The target is the sulfur carrier subunit of molybdopterin synthase from Marinomonas: MAKIKVVYFASIKEMLGKDSEVIELDASLSVSDLKERLASQYAQPELASSKTKAAIDQEFARDGDIIDPLSVTEVAFFPPVTGG

The starting binder is an antibody Fv: VH: DVQLQESGPSLVKPSQTLSLTCSVTGDSVTNDIWSWIRKFPGNRLEYMGYVRQSGDTSYNPSLKSRISITRDTSKNQYYLDLNSVTTEDTATYYCANLRRGYWGQGTLVTVSA VL: DIVLTQSPATLSVTPGNSVSLSCRASQSIYNFLHWYQQKSHESPRLLIKAATTLMSGIPSRFSGSGSGTDFTLSINSVETEDFGMYFCQQSLGMNRTFGGGTKLEIK

Structure prediction before any mutation:
């Protein structure tokens, strides 16, 4: 129904061999649900790890945050921040 | 239209608790992430913390021992409490939704004996 | 914390000339860098989101570039209403941080 761009940075991009893709979602889901879906799709269990960090529309997001496909346009996945 | 409005005292004495209210219209405080930011004299901005959809909070580590952010979903408001203030806490305080770029007008709070 | 260093601290410019403002991050923040303008007695105004995306209602003379650690806000043909403070802000870390700001003033 709605399309969301998923962007992969750094080691996540290297793990999946692509920097982005468009997925279709027909309902809201949590960040952790999307991680599990993609981990299964790519046979990459590390993608579902809590160490895989996410952002919703360029704002840091936690695993429990909800992705509403009617209002969200982009989700990003990246490795842990080393500083700060 | 989403609008945010800060309210609270403009003068607080040292060692007291600074308490501010943000009233939100046009969206629910249970949606998205709602933040407090302050601007010191000399134009330095400091992110203070947020409350997110679940009610969980995250705070700037430099303030973690003194800050509390809470909300009242029935009033569609969220709050800042900053304990044990000093004159160095004098600033203009903003409530904001940073992800969407919505900011309140700001309220100057002076900490003075 | 991710430190954002803005330079110069003050930039004096004659209206009609173009300027570039710098923001450097202490580590890669990808494109999670946002630019704000704040004029005297006003709230910050979001100009650029995600390093390059111009917000609705912001004049096209504003543009953003960069990724990773080095970011630039450009103002083509500065107008008198552009004078004020400019801040960069990062959203990659759980603790969001702001740069120290650049004051844009009339020469």
């Amino acid at each position: 129904m709605a399309k969301i761009k998923v962007v992969y940075f750094a080691s996540i991009k290297e793990m999946l061999g692509k920097d982005s893709e468009v997925i279709e979602l027909d309902a809201s889901l949590s960040v952790s649900d999307l991680k599990e879906r993609l981990a299964s799709q790519y046979a990459q269990p590390e993608l579902a790890s809590s160490k895989t960090k996410a952002a919703i529309d360029q704002e840091f997001a936690r695993d429990g945050d909800i992705i509403d496909p009617l209002s969200v346009t982009e989700v990003a996945f990246f490795p842990p921040v080393t500083g700060g | 239209d989403v609008q945010l409005q800060e309210s609270g005292p403009s003068l607080v004495k040292p060692s007291q608790t600074l308490s501010l209210t943000c009233s939100v219209t046009g969206d629910s405080v249970t949606n998205d992430i709602w933040s407090w930011i302050r601007k010191f004299p000399g134009n330095r901005l400091e992110y203070m913390g947020y409350v997110r959809q679940s009610g969980d909070t995250s705070y700037n580590p430099s303030l973690k021992s003194r800050i509390s952010i809470t909300r009242d979903t029935s009033k569609n408001q969220y709050y800042l409490d900053l304990n044990s203030v000093t004159t160095e806490d004098t600033a203009t305080y903003y409530c904001a939704n940073l992800r969407r770029g919505y900011w309140g007008q700001g309220t100057l709070v002076t900490v003075s004996a | 914390d991710i430190v954002l260093t803005q330079s110069p601290a003050t930039l004096s410019v004659t209206p009609g000339n173009s300027v570039s403002l710098s923001c450097r991050a202490s580590q890669s923040i990808y494109n999670f860098l946002h630019w704000y303008q704040q004029k005297s007695h006003e709230s910050p105004r979001l100009l650029i989101k995600a390093a390059t995306t111009l917000m609705s209602g912001i004049p096209s003379r504003f543009s953003g570039s960069g990724s990773g650690t080095d970011f630039t806000l450009s103002i083509n043909s500065v107008e008198t209403e552009d004078f004020g403070m400019y801040f960069c802000q990062q959203s990659l870390g759980m603790n969001r941080t702001f740069g120290g700001g650049t004051k844009l003033e009339i020469k």

The site has a hydrophobic patch around target Phe9 and Phe78, covered by VL Tyr30, Phe32 and Leu92. Beside it runs a largely polar loop, where target Asp57 pairs with VH Arg99, and target Glu59 with VL Lys49 and Arg96. Target Phe60, Arg62 and Asp65 follow. Residues are numbered sequentially along each chain, and those marked VH or VL belong to the binder. All structures and binding outcomes here are calculated, and none comes from an assay.

The first step is VL Tyr30Phe, in CDR-L1, where the tyrosine rests on target Phe9, Ala10 and Phe78. Predicted binding is about the same, so the starting sequence remains the working design. Phenylalanine touches the same three residues, suggesting that the hydroxyl adds little.

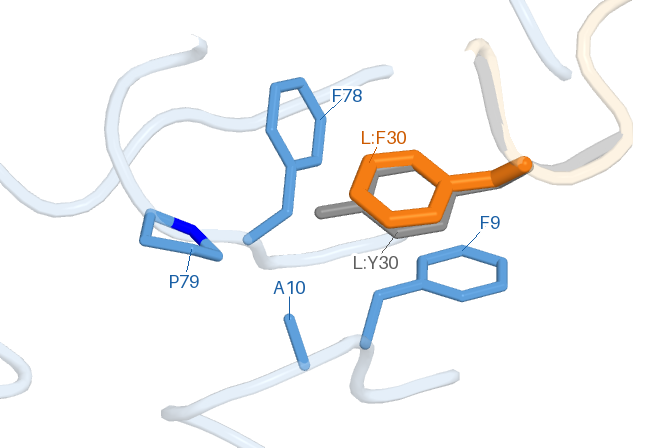
VL Tyr30Phe by target Phe9, Ala10 and Phe78, with the old side chain gray, the new one orange and the target blue. These views use one predicted model apiece and draw its polar contacts as dashes; the text counts only contacts that most of the models share.

VH Leu98Tyr alters a CDR-H3 residue that only grazes target Glu59. The calculation strongly disfavors the swap, and it is dropped. No reliable pose emerges; the larger ring may not fit here, but the contacts cannot confirm that.

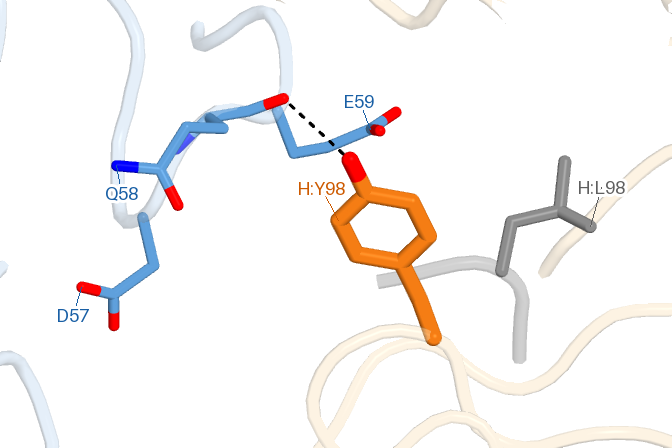
VH Leu98Tyr near target Asp57, Gln58 and Glu59.

Next comes VH Ser58Tyr + VL Met94Val. The serine, in CDR-H2, brushes target Arg62, and the methionine, in CDR-L3, lies against target Phe60. The pair is predicted to bind better and enters the working design. Tyrosine still only brushes Arg62 and valine still meets Phe60, so the contacts neither explain the gain nor assign it to one swap.

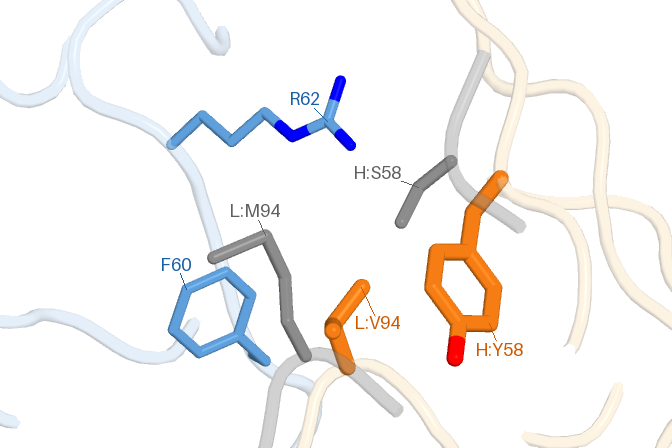
VH Ser58Tyr + VL Met94Val with target Phe60 and Arg62.

In VH Tyr50Ala + VL Leu92Gly, the tyrosine lightly touches target Arg62, while the leucine covers target Phe78 and Val81. Predicted binding is weaker, and neither swap is kept. The Fv adopts a different pose, with VH Ala50 making no lasting contact and the VL Gly92 backbone hydrogen bonding to target Ser28. Removing two large side chains probably loosens the original fit, though their shares cannot be separated.

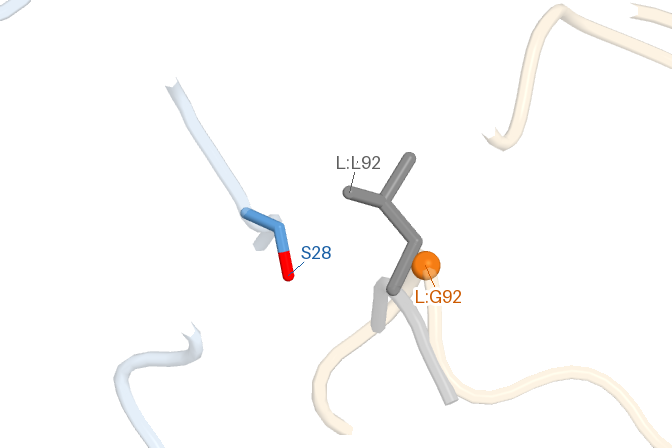
VL Leu92Gly by target Ser28, with the old binder laid onto the new pose.

VL Gly93Leu adds a side chain to CDR-L3 where glycine makes slight contact with target Phe60. This variant is predicted to bind far worse and is set aside. The calculation finds no dependable pose, leaving no contacts to explain why leucine fails in this sequence.

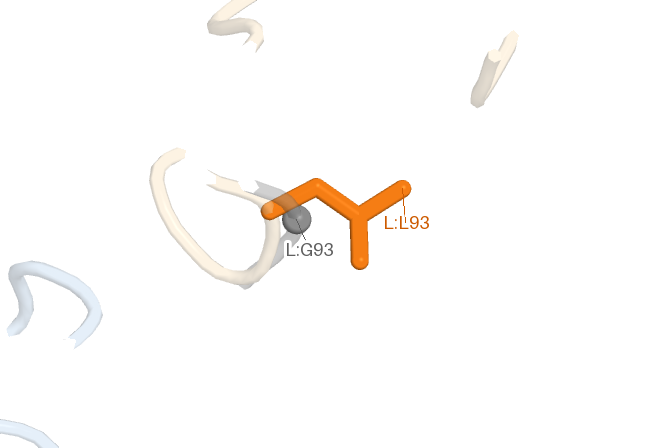
VL Gly93Leu, with no target residue close enough to be drawn.

VL Val94Glu places a negative charge where valine lies against target Phe60. The calculation favors it, and the working design takes it up. Glutamate keeps the Phe60 contact and adds a salt bridge to target Arg62. Its shape likely suits both neighbors, with methylene groups for the ring and a carboxylate for the arginine.

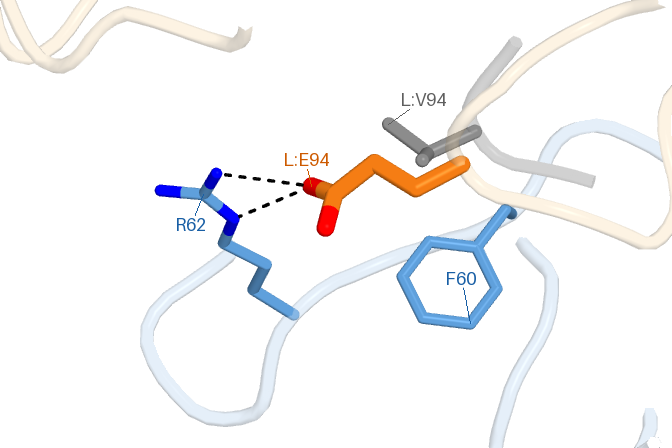
VL Val94Glu with target Phe60 and Arg62.

The following step is VH Arg52Lys + VL Asn95Pro. The arginine, in CDR-H2, forms a salt bridge with target Asp65 and lies against target Arg62 despite their like charges; the asparagine has no steady target contact. Predicted binding is much weaker, and both swaps are discarded. Lysine keeps the bridge and stays near Arg62 but no longer rests on it, and a hydrogen bond from VH Tyr50 to Arg62 disappears. Arginine's flat guanidinium may fit better, or proline, which also makes no lasting contact, may distort CDR-L3.

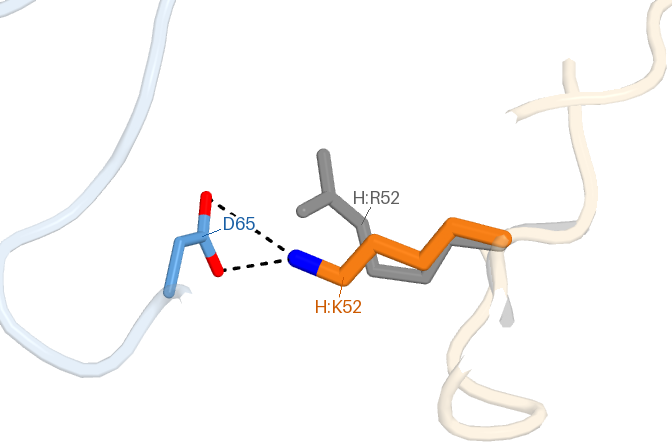
VH Arg52Lys by target Asp65, with the old binder laid onto the new pose.

VL Tyr30Arg puts a long, charged side chain in place of the ring on target Phe9, Ala10 and Phe78. It is heavily disfavored by the calculation, so tyrosine stays. Arginine holds on to Phe9 and gains a salt bridge to target Glu74, but leaves Ala10 and Phe78. The new charge pair apparently cannot repay the lost hydrophobic cover.

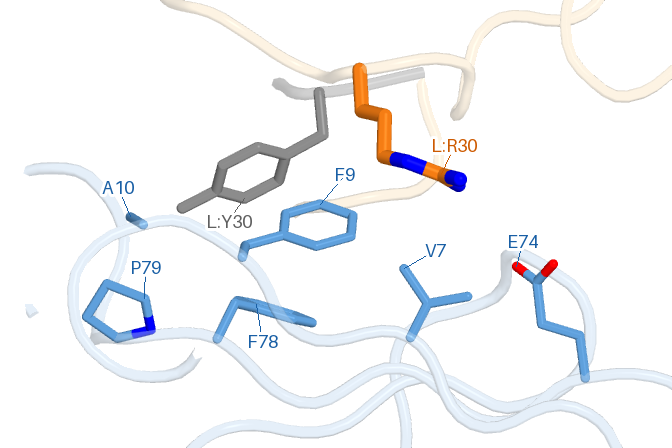
VL Tyr30Arg among target Phe9, Ala10, Glu74 and Phe78.

VH Asp56Gln removes a charge from CDR-H2, at the fringe of target Arg62. The prediction hardly moves, and the working design is unchanged. Glutamine is equally peripheral, and the hydrogen bond between VH Tyr50 and Arg62 is lost. Neither that bond nor the aspartate's charge seems decisive.

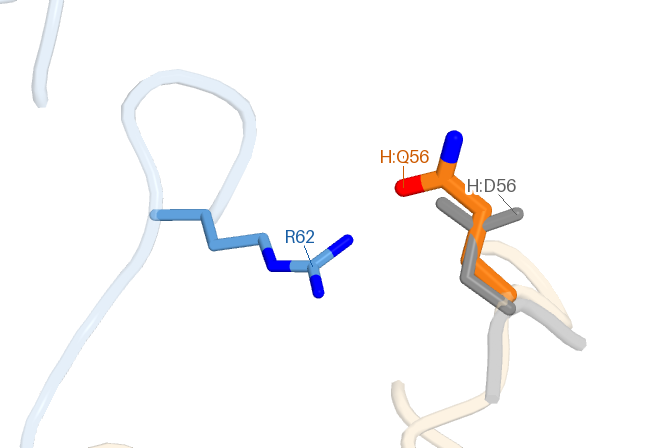
VH Asp56Gln near target Arg62.

VL Gly93Leu now returns, with the glycine still just reaching target Phe60 but with VL Glu94 as its neighbor. This time predicted binding is stronger, and the swap is carried forward. Leucine settles against target Val81, extending the hydrophobic contact. The two attempts differ only in valine versus glutamate at VL 94, so the salt bridge plausibly holds the loop where leucine can be useful. A swap's value can depend on the residue next door.

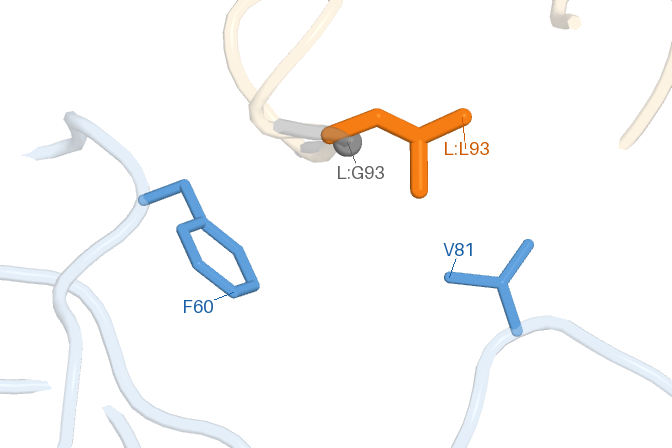
VL Gly93Leu with target Phe60 and Val81.

On this background, VL Tyr30Phe again removes the hydroxyl from the ring covering target Phe9, Ala10 and Phe78. The calculation has no clear preference, and tyrosine is retained. All three contacts persist, and a new backbone hydrogen bond between VL Asp1 and target Gly84 brings no evident benefit.

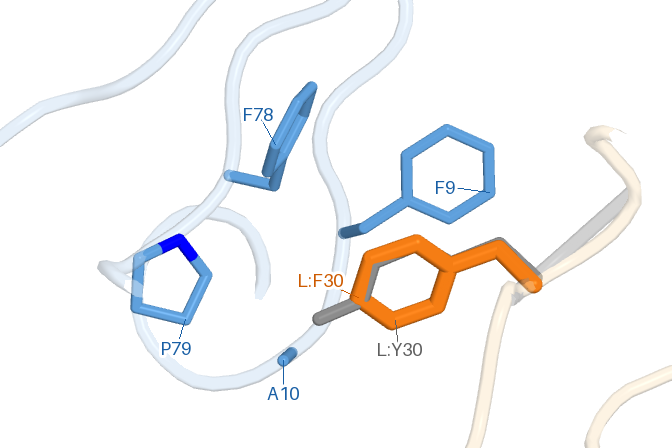
VL Tyr30Phe by target Phe9, Ala10, Phe78 and Pro79.

VH Tyr58Ser + VL Tyr30Phe combines that swap on the hydrophobic patch with a return to serine where tyrosine skims target Arg62. Predicted binding stays roughly level, and the working design stands. Both positions keep their contacts, although VL Glu94 no longer lies closely against Arg62. Since VL Tyr30Phe alone is neutral, VH Tyr58 appears to contribute little at this stage.

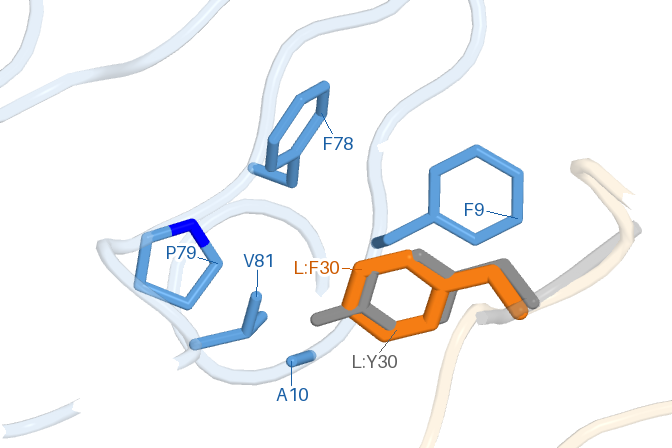
VL Tyr30Phe by target Phe9, Ala10, Phe78 and Val81.

VL Tyr30Arg + VL Phe32Leu replaces two CDR-L1 rings. The tyrosine covers target Phe9, Ala10 and Phe78, and the phenylalanine spans target Phe9, Ala55, Gln58, Ala76 and Phe78. The variant is predicted to bind much worse and is not kept. No credible pose is found, perhaps because the patch loses so much aromatic cover. Arginine was already costly alone, so the leucine's own effect is unknown.

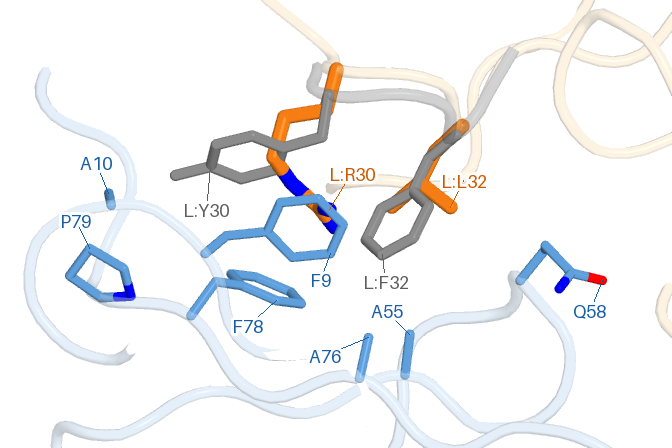
VL Tyr30Arg + VL Phe32Leu among target Phe9, Ala10, Ala55, Gln58, Ala76 and Phe78.

VL Glu94Leu removes the carboxylate from a residue that touches target Phe60 and Arg62 and forms a salt bridge with the latter. Predicted binding is far weaker, so glutamate remains. Leucine touches both residues but cannot form the bridge, and VH Arg52 no longer rests on Arg62. Filling the space is apparently not enough; the negative charge may also help those two arginines tolerate each other.

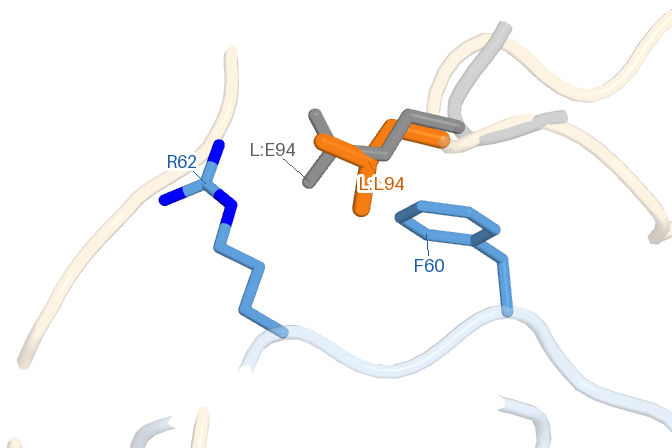
VL Glu94Leu with target Phe60 and Arg62.

VL Phe32Leu + VL Glu94Ile alters both the ring spanning the hydrophobic patch and the acid that meets target Phe60 and Arg62. The calculation strongly disfavors the pair, and it is dropped. No trustworthy pose results. Losing the salt bridge could be enough, as with leucine at VL 94, so the effect of VL Phe32Leu again cannot be isolated.

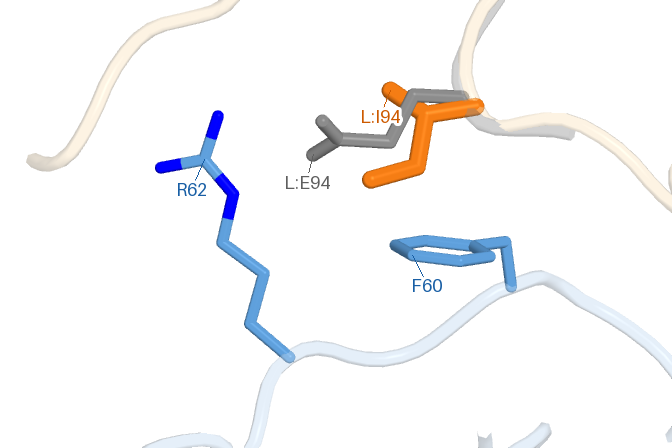
VL Glu94Ile by target Phe60 and Arg62, with the variant laid onto the earlier design's pose.

The best design carries VH Ser58Tyr + VL Gly93Leu + VL Met94Glu. It has a confidently modelled interface and is predicted to bind far better than the start.

Its sequence is: VH: DVQLQESGPSLVKPSQTLSLTCSVTGDSVTNDIWSWIRKFPGNRLEYMGYVRQSGDTYYNPSLKSRISITRDTSKNQYYLDLNSVTTEDTATYYCANLRRGYWGQGTLVTVSA VL: DIVLTQSPATLSVTPGNSVSLSCRASQSIYNFLHWYQQKSHESPRLLIKAATTLMSGIPSRFSGSGSGTDFTLSINSVETEDFGMYFCQQSLLENRTFGGGTKLEIK

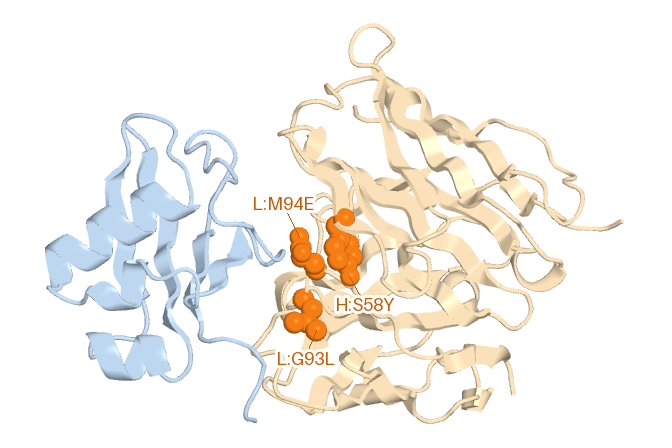
The whole final complex, with the target pale blue, the binder pale orange and side chains that differ from the start as orange spheres.

Against this target, the predictions favor hydrophobic cover on the patch and complementary charges beside it. Target Phe9 and Phe78 are best served by an aromatic ring at VL 30, either tyrosine or phenylalanine. Target Arg62 calls for glutamate at VL 94, and with that in place, leucine at VL 93 usefully reaches target Val81. VL Phe32 and Leu92 on the patch, and VH Tyr50 and Arg52 near target Arg62, are worth keeping, though each was changed only in a pair. The salt bridges from VH Arg99 to target Asp57, and from VL Lys49 and Arg96 to target Glu59, remain in the final model but were never varied. VH 56 and 58 appear tolerant. The predictions argue against arginine at VL 30, tyrosine at VH 98, and a hydrophobic residue at VL 94, especially next to leucine at VL 93.